# Substitutions in a minibinder against Mini-circle protein

A lone tryptophan marks the site studied here on Mini-circle protein. It sits in a helix beside isoleucines, on a surface that also carries histidines and charged loops. The binder is a 65-residue miniprotein with three helices.

Target sequence: MLCAMTSPSNDSQSPAPASEREVLVEYLGHFRLTFARLCEDLTAEQLATRSVEPSSLSLLGLLRHLAKVEHIWFRITMEGNEIPRLYGTSEVVDADFDGAVADPEVVAEAWECWRREVAHAEEFVAQAASLELMSTHPTRDPISLRELLVHLIEEYARHCGHADLLRERIDGRTGH

Starting binder sequence: MLTTEERLRRVKRRMRWIGFDYDDLDEKSSAAIDPSPALLAFMKRNYPGYYDEYMELKAQLEAEQ

All structures and binding outcomes here are computed predictions, not measurements.

In the starting model, binder helix 1 lays Trp17 against target Trp73, Ile143 and Glu147, and Phe20 against target Ile72. The following binder loop reaches target Arg85, Thr139 and Arg140. Each round modifies the current lead, the best design so far.

## Round 1: S29D

S29D is predicted to weaken affinity for the target sharply. Binder Ser29, in the loop after helix 1, shares a backbone hydrogen bond with target Thr139 and rests on Arg140. Aspartate might seem suited to a neighbouring arginine, but the variant cannot be placed reliably, so no contacts explain the loss. The starting design remains the current lead.

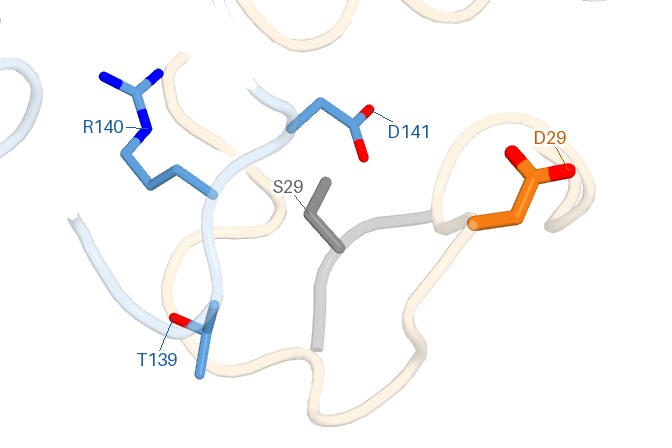
S29D, with the old side chain in gray, the new one in orange, and target Thr139, Arg140 and Asp141 in blue. In every panel, a dashed line is a polar contact in that particular model; the discussion ignores those that don't recur across predictions.

## Round 2: R13M

R13M yields a tighter predicted binder. In helix 1, binder Arg13 forms a salt bridge with target Glu147 and a hydrogen bond to the backbone of target Pro142, whereas methionine only grazes Pro142. Binder Arg10 now pairs with Glu147, and binder Arg16 with target Asp141. The gain may therefore come from rearranged charge pairs more than from methionine's own contact. This variant becomes the current lead.

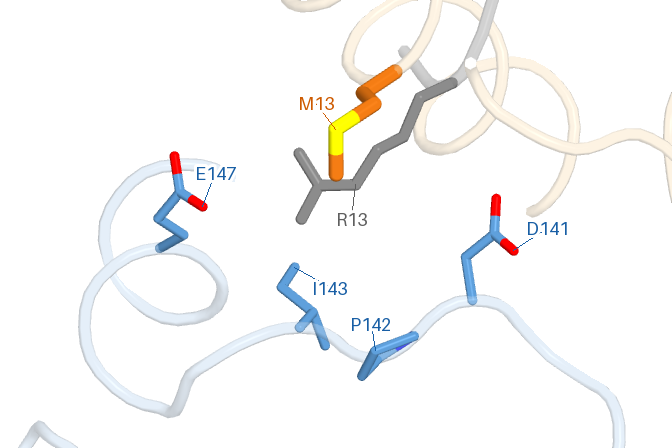
R13M with target Asp141, Pro142, Ile143 and Glu147.

## Round 3: Y22F

With Y22F, predicted binding shows no clear movement in either direction. At the end of helix 1, binder Tyr22 rests on target His65 and hydrogen-bonds through its backbone to target Lys68. Phenylalanine keeps only the His65 contact. Elsewhere, binder Asp21 gains packing with target Glu155, binder Asp23 nears the like-charged target Asp96, and binder Arg16 loses its salt bridge. The hydroxyl appears dispensable at this stage, but the substitution is not adopted.

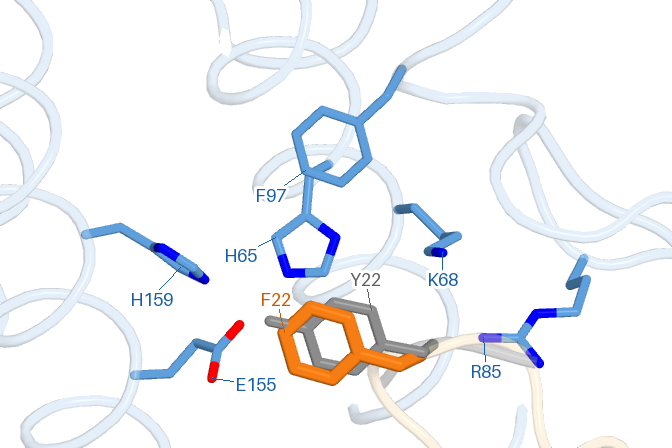
Y22F with target His65, Lys68, Phe97 and His159.

## Round 4: R10E, M13Q and A31I

Once R10E, M13Q and A31I are introduced, binding is expected to fall far below that of the current lead. Binder Arg10 pairs with target Glu147, while binder Met13 and Ala31 only brush target Pro142 and Asp141, respectively. The variant has no dependable placement. Repulsion between the new glutamate and Glu147 is plausible but not isolated, and all three substitutions are dropped.

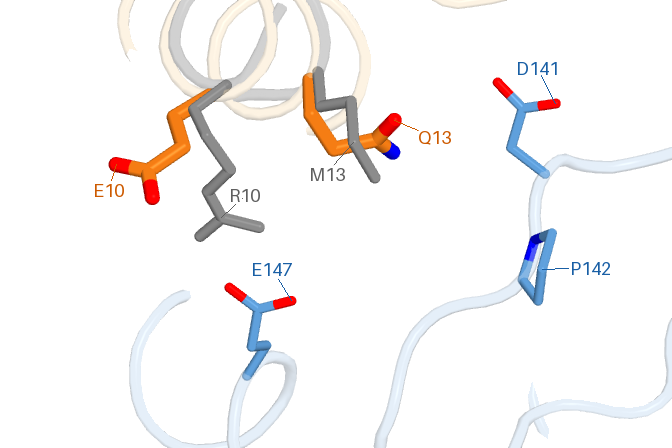
R10E and M13Q with target Asp141, Pro142 and Glu147.

## Round 5: D21W

Against the target, the D21W variant is predicted to perform far worse than the current lead. In the lead, Asp21 of binder helix 1 hydrogen-bonds to target Trp73 and His151, lies against Val69 and bonds through its backbone to Lys68, despite sitting near the acidic Glu155. Tryptophan gives no well-defined complex, probably because it is too bulky and cannot accept the side-chain hydrogen bonds. Asp21 stays.

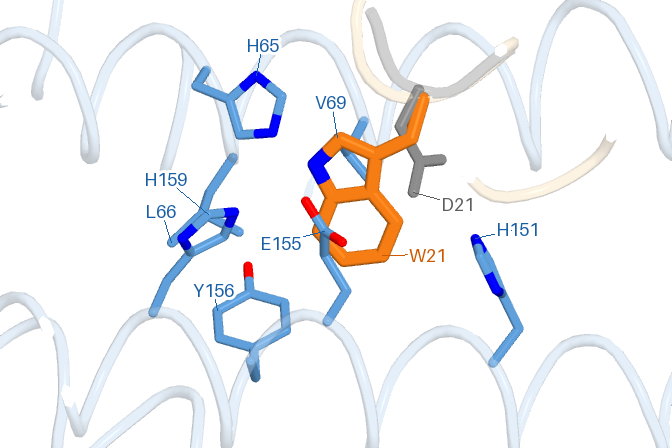
D21W with target His65, Val69, His151 and Glu155.

## Round 6: S29D, S30D and A31S

Applied together, S29D, S30D and A31S are predicted to benefit binding. Beforehand, these binder loop residues only skim target Asp141. The new Asp29 nestles against target Arg140 and Asp141, forming a salt bridge with the arginine despite the adjacent negative charge. Binder Asp30 and Ser31 remain marginal contacts.

The salt bridge may help, but S29D alone was strongly unfavorable in round 1. Its effect seems to depend on the neighbouring substitutions or on R13M, after which Ser29 no longer had a bond to target Thr139 to lose. All three substitutions enter the current lead.

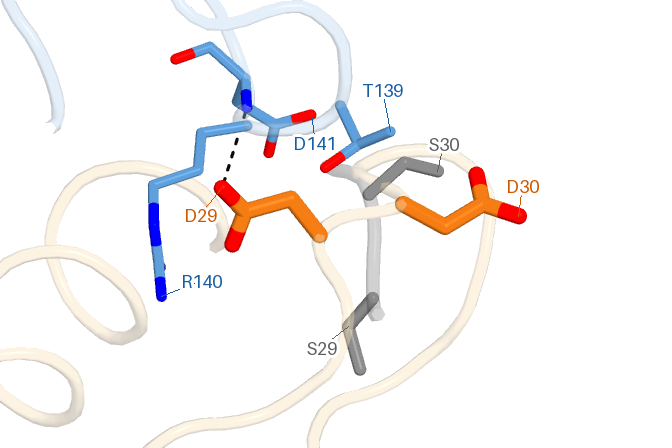
S29D and S30D with target Thr139, Arg140 and Asp141.

## Round 7: D21K, D23Y and D29H

D21K, D23Y and D29H greatly weaken predicted affinity. In the current lead, binder Asp21 hydrogen-bonds to target Trp73 and His151. In the binder loop, Asp23 pairs with target Lys68 and Arg85, and Asp29 with target Arg140. The variant cannot be positioned with confidence and is discarded. Removing acids from a surface facing basic residues is a likely cause, though the individual effects cannot be separated.

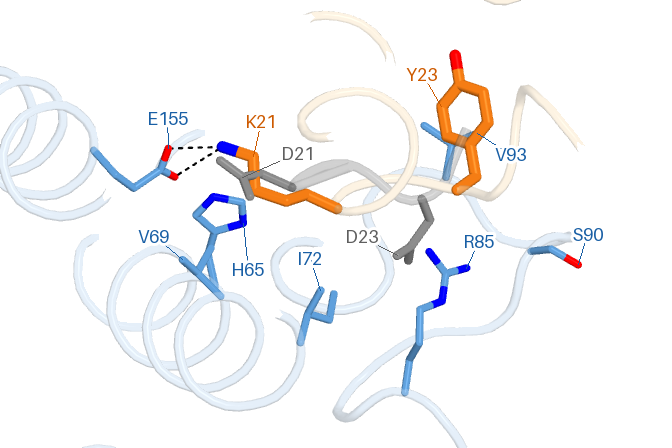
D21K and D23Y with target His65, Val69, Arg85 and Val93.

## Round 8: R10K, I18R and D21V

R10K, I18R and D21V, all in helix 1, yield a much looser predicted binder. No trustworthy arrangement emerges. Lysine keeps the charge that binder Arg10 offers target Glu147, but valine cannot reproduce the side-chain hydrogen bonds of binder Asp21. Arginine also adds length and charge where binder Ile18 lightly meets target His151 and Glu154. Any of these could contribute, and none is kept.

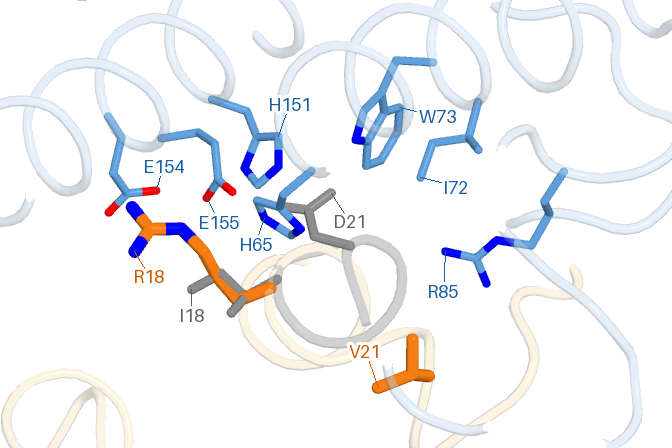
D21V and I18R with target Trp73, His151, Glu154 and Glu155.

## Round 9: I18P, F20I and D30G

With I18P, F20I and D30G, predicted binding moves steeply downward. Binder Phe20 lies among target Ile72, Trp73, Arg85 and Arg140, whereas binder Ile18 and Asp30 make little contact. The variant's position is uncertain. Proline may disrupt helix 1, and the branched isoleucine may fit the ring's space poorly. The current lead is unchanged.

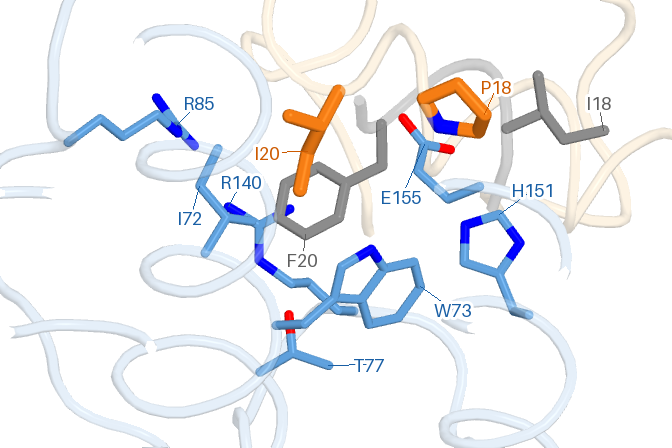
F20I and I18P with target Ile72, Trp73, Arg85 and His151.

## Round 10: I18V, D23E and E27L

Once I18V, D23E and E27L are made, binding is expected to decrease greatly. Binder Asp23 bridges target Lys68 and Arg85, while binder Ile18 is peripheral and binder Glu27 just reaches target Arg140. The variant gives no reliable complex and is set aside. Glutamate preserves the charge at position 23 but may be too long for those salt bridges, although the other substitutions could also be responsible.

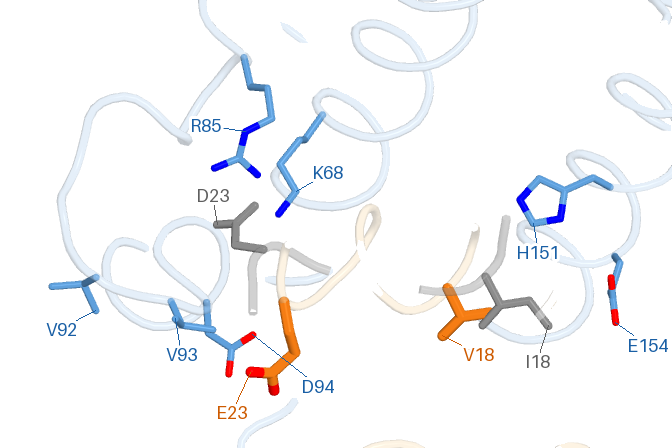
D23E and I18V with target Lys68, Arg85, His151 and Glu154.

## Round 11: D26P

The D26P variant is predicted to perform worse than the current lead. Binder Asp26, in the loop, forms salt bridges with target Arg85 and Arg140. Proline makes no persistent contact, and binder Asp29 also loses its packing against Arg140. Lost charge and a constrained backbone may both matter. Asp26 is retained.

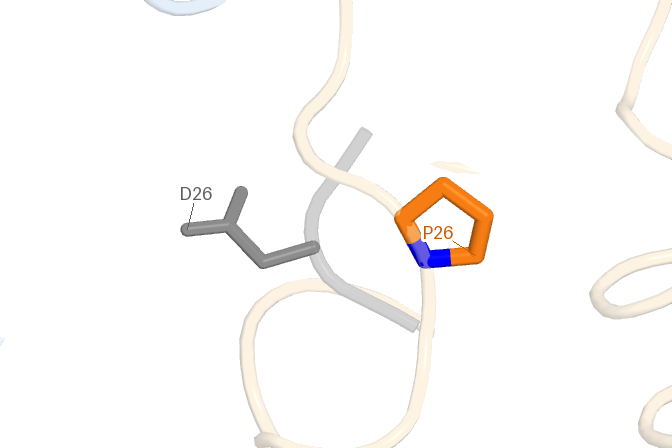
D26P, with no target residue near enough to be drawn.

## Round 12: R10E, I18V and F20Y

Applied to this binder, R10E, I18V and F20Y are predicted to be highly detrimental to binding. The variant has no credible placement. R10E again reverses the charge facing target Glu147, I18V trims a marginal contact, and F20Y adds a hydroxyl to the ring beside target Ile72 and Trp73. Repulsion or crowding could explain the loss, but neither is tested alone. The current lead stands.

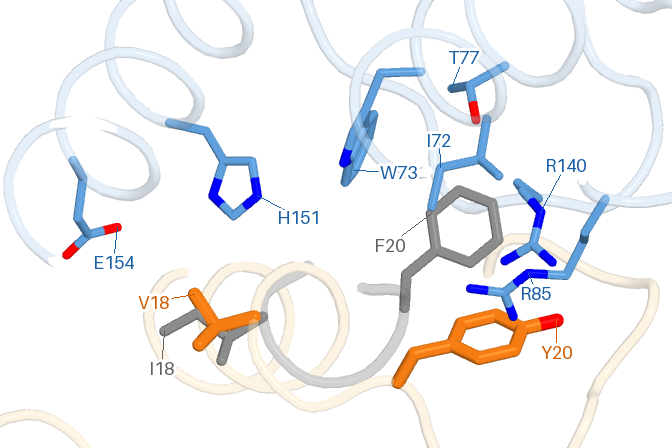
F20Y and I18V with target Ile72, Trp73, Thr77 and His151.

## Round 13: D24R, L25Y and D30S

D24R, L25Y and D30S improve predicted affinity. Binder loop residues Asp24 and Leu25 have no lasting target contacts in the current lead. The new Arg24 lies against target Val93 and forms a salt bridge with Asp94, while the new Tyr25 rests on target Arg85 and Ser90. Binder position 30, serine once more, still only brushes target Asp141.

Elsewhere, binder Tyr22 gains a hydrogen bond to target His159, and binder Tyr50 loses packing against target Glu154. Engaging previously idle loop positions probably explains the gain, though no single substitution can be credited. This variant becomes the current lead.

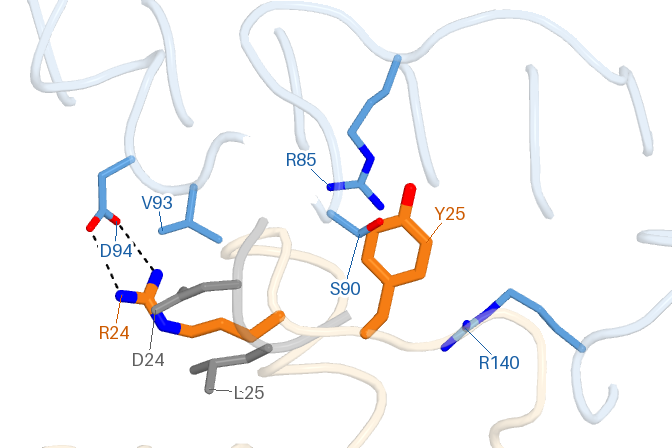
D24R and L25Y with target Arg85, Ser90, Val93 and Asp94.

## Round 14: K28T

K28T yields a far looser predicted binder. Binder Lys28, in the loop, has no consistent contact with the target, yet the threonine variant cannot be placed reliably. The contacts do not explain this result. Lys28 stays.

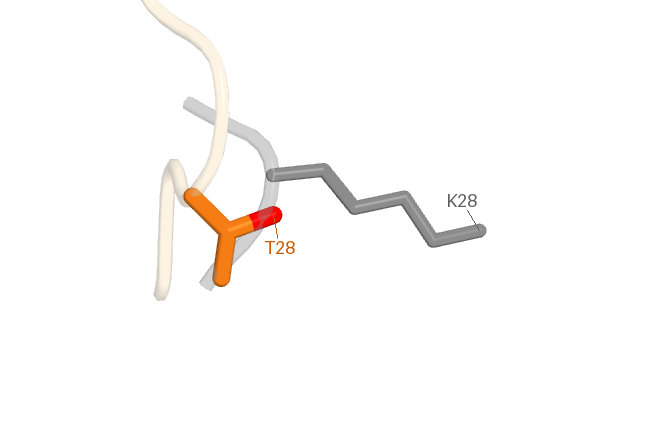
K28T, with no target residue close enough to appear.

## Round 15: E27D

For E27D, the predicted direction of binding is downward. Binder Glu27, in the loop, grazes target Thr139, and the shorter aspartate grazes target Ser90 instead. Such faint contacts offer little explanation, and the substitution is not carried forward.

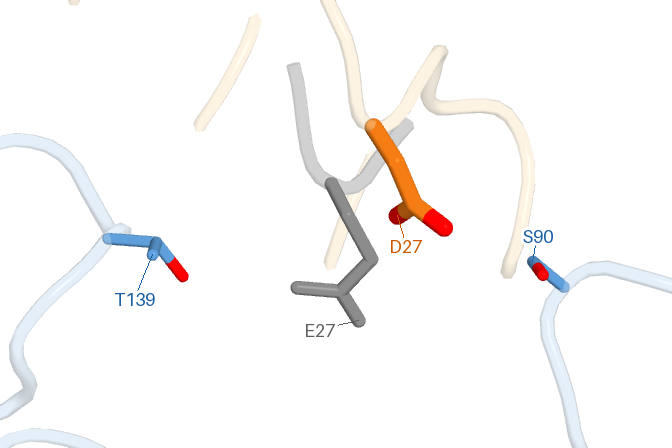
E27D with target Ser90 and Thr139.

## Round 16: F20L, Y25L and K28T

With F20L, Y25L and K28T in place, binding is expected to stay about level with the current lead. Binder Leu20 keeps the packing against target Ile72, Trp73 and Arg140 but loses phenylalanine's contacts with Arg85. Binder Leu25 only skims target Arg85 and Ser90, binder Thr28 remains unengaged, and binder Asp23 loses contact with target Gly88.

Leucine thus appears adequate at position 20 in this combination. K28T is tolerated here despite its large cost alone, a dependence on context that the contacts leave unexplained. The current lead is kept.

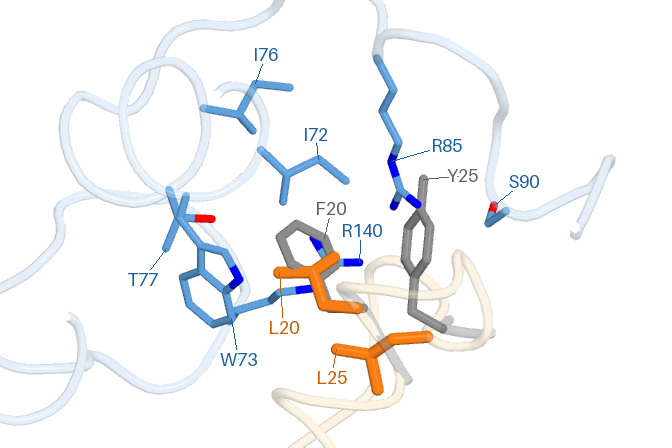
F20L and Y25L with target Ile72, Trp73, Arg85, Ser90 and Arg140.

## Round 17: A38Q

The A38Q variant is predicted to perform on par with the current lead. Neither alanine nor glutamine at this position in binder helix 2 makes sustained contact with the target, which is consistent with a neutral result. Ala38 is retained.

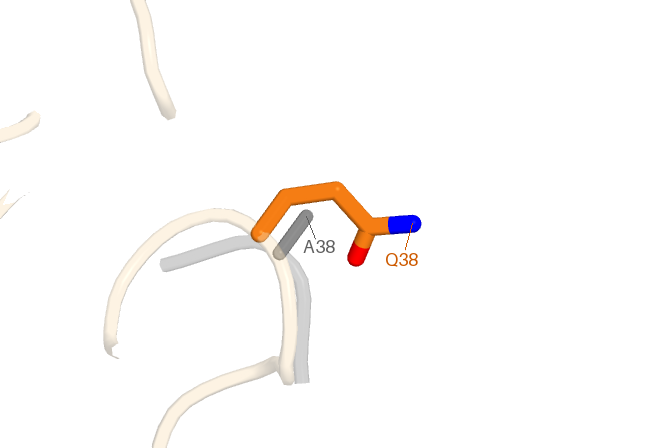
A38Q, with no target residue within drawing range.

## Round 18: W17E, Y47H and Y51F

Together, W17E, Y47H and Y51F are predicted to be severely detrimental to binding. Binder Trp17 sits against target Trp73, Ile143, Glu147 and His151. Binder Tyr47, in the loop before helix 3, leans on and hydrogen-bonds to target Arg158, while binder Tyr51 in that helix has no regular partner. The variant gives no well-defined complex and is dropped. Replacing a large ring with an acid beside Glu147 is a plausible cause, but Y47H may contribute too.

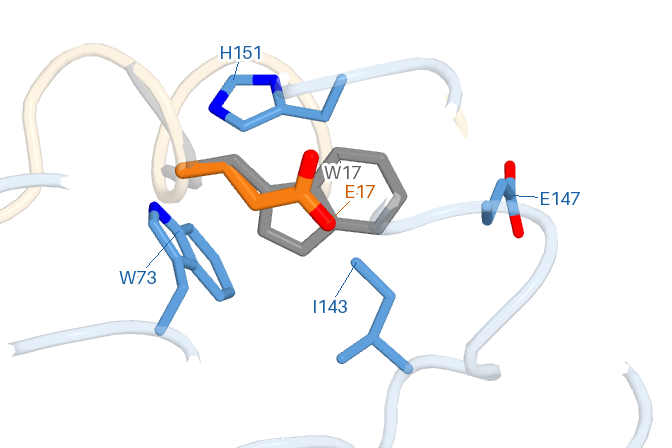
W17E with target Trp73, Ile143, Glu147 and His151.

## The final design

The best design is the lead from round 13, which is predicted to bind far better than the start and has a confidently modelled interface. It carries R13M, D24R, L25Y, S29D and A31S.

Final binder sequence: MLTTEERLRRVKMRMRWIGFDYDRYDEKDSSAIDPSPALLAFMKRNYPGYYDEYMELKAQLEAEQ

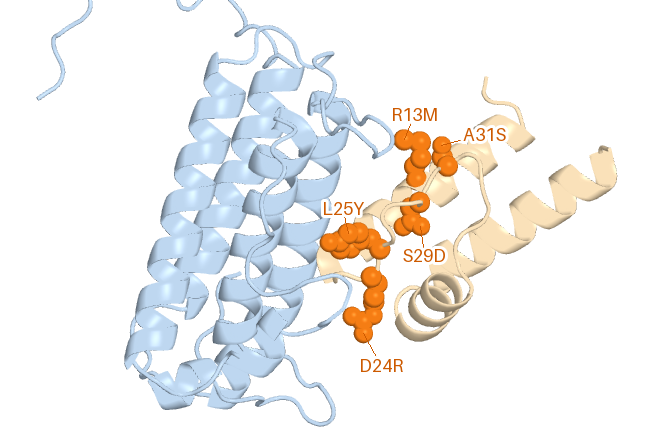
The final complex, with the target in pale blue, the binder in pale orange, and side chains that differ from the start as orange spheres.

## What the target wants from a binder

The predictions favor a helix that presents hydrophobic side chains around target Trp73: tryptophan at binder position 17, and phenylalanine at 20, where leucine is tolerated in one combination. Beside them, they favor a small hydrogen-bond acceptor, binder Asp21, facing target Trp73 and His151, and an aromatic ring at binder position 22 against target His65. Binder Arg10 pairs with target Glu147, and methionine is preferred to arginine at binder position 13. Binder Tyr47 and Tyr50 extend the interface to target Arg158 and Glu154.

In the binder loop, the favored charges complement the target locally. Asp23 faces target Lys68 and Arg85, and Arg24 faces target Asp94, with Tyr25 adding packing and Ser31 hydrogen-bonding to target Asp141. Binder Asp26 and Asp29 pair with target arginines in an earlier lead, although those pairs are not among the final contacts.

The predictions disfavor tryptophan at binder position 21, proline at 26 and aspartate at 27. They also disfavor every tested combination that places an acid at 10 or 17 or replaces Ile18, Asp21 or Asp23, though those effects are not isolated. Loop substitutions are best judged in their full sequence context, since S29D and K28T each fare very differently alone and in combination.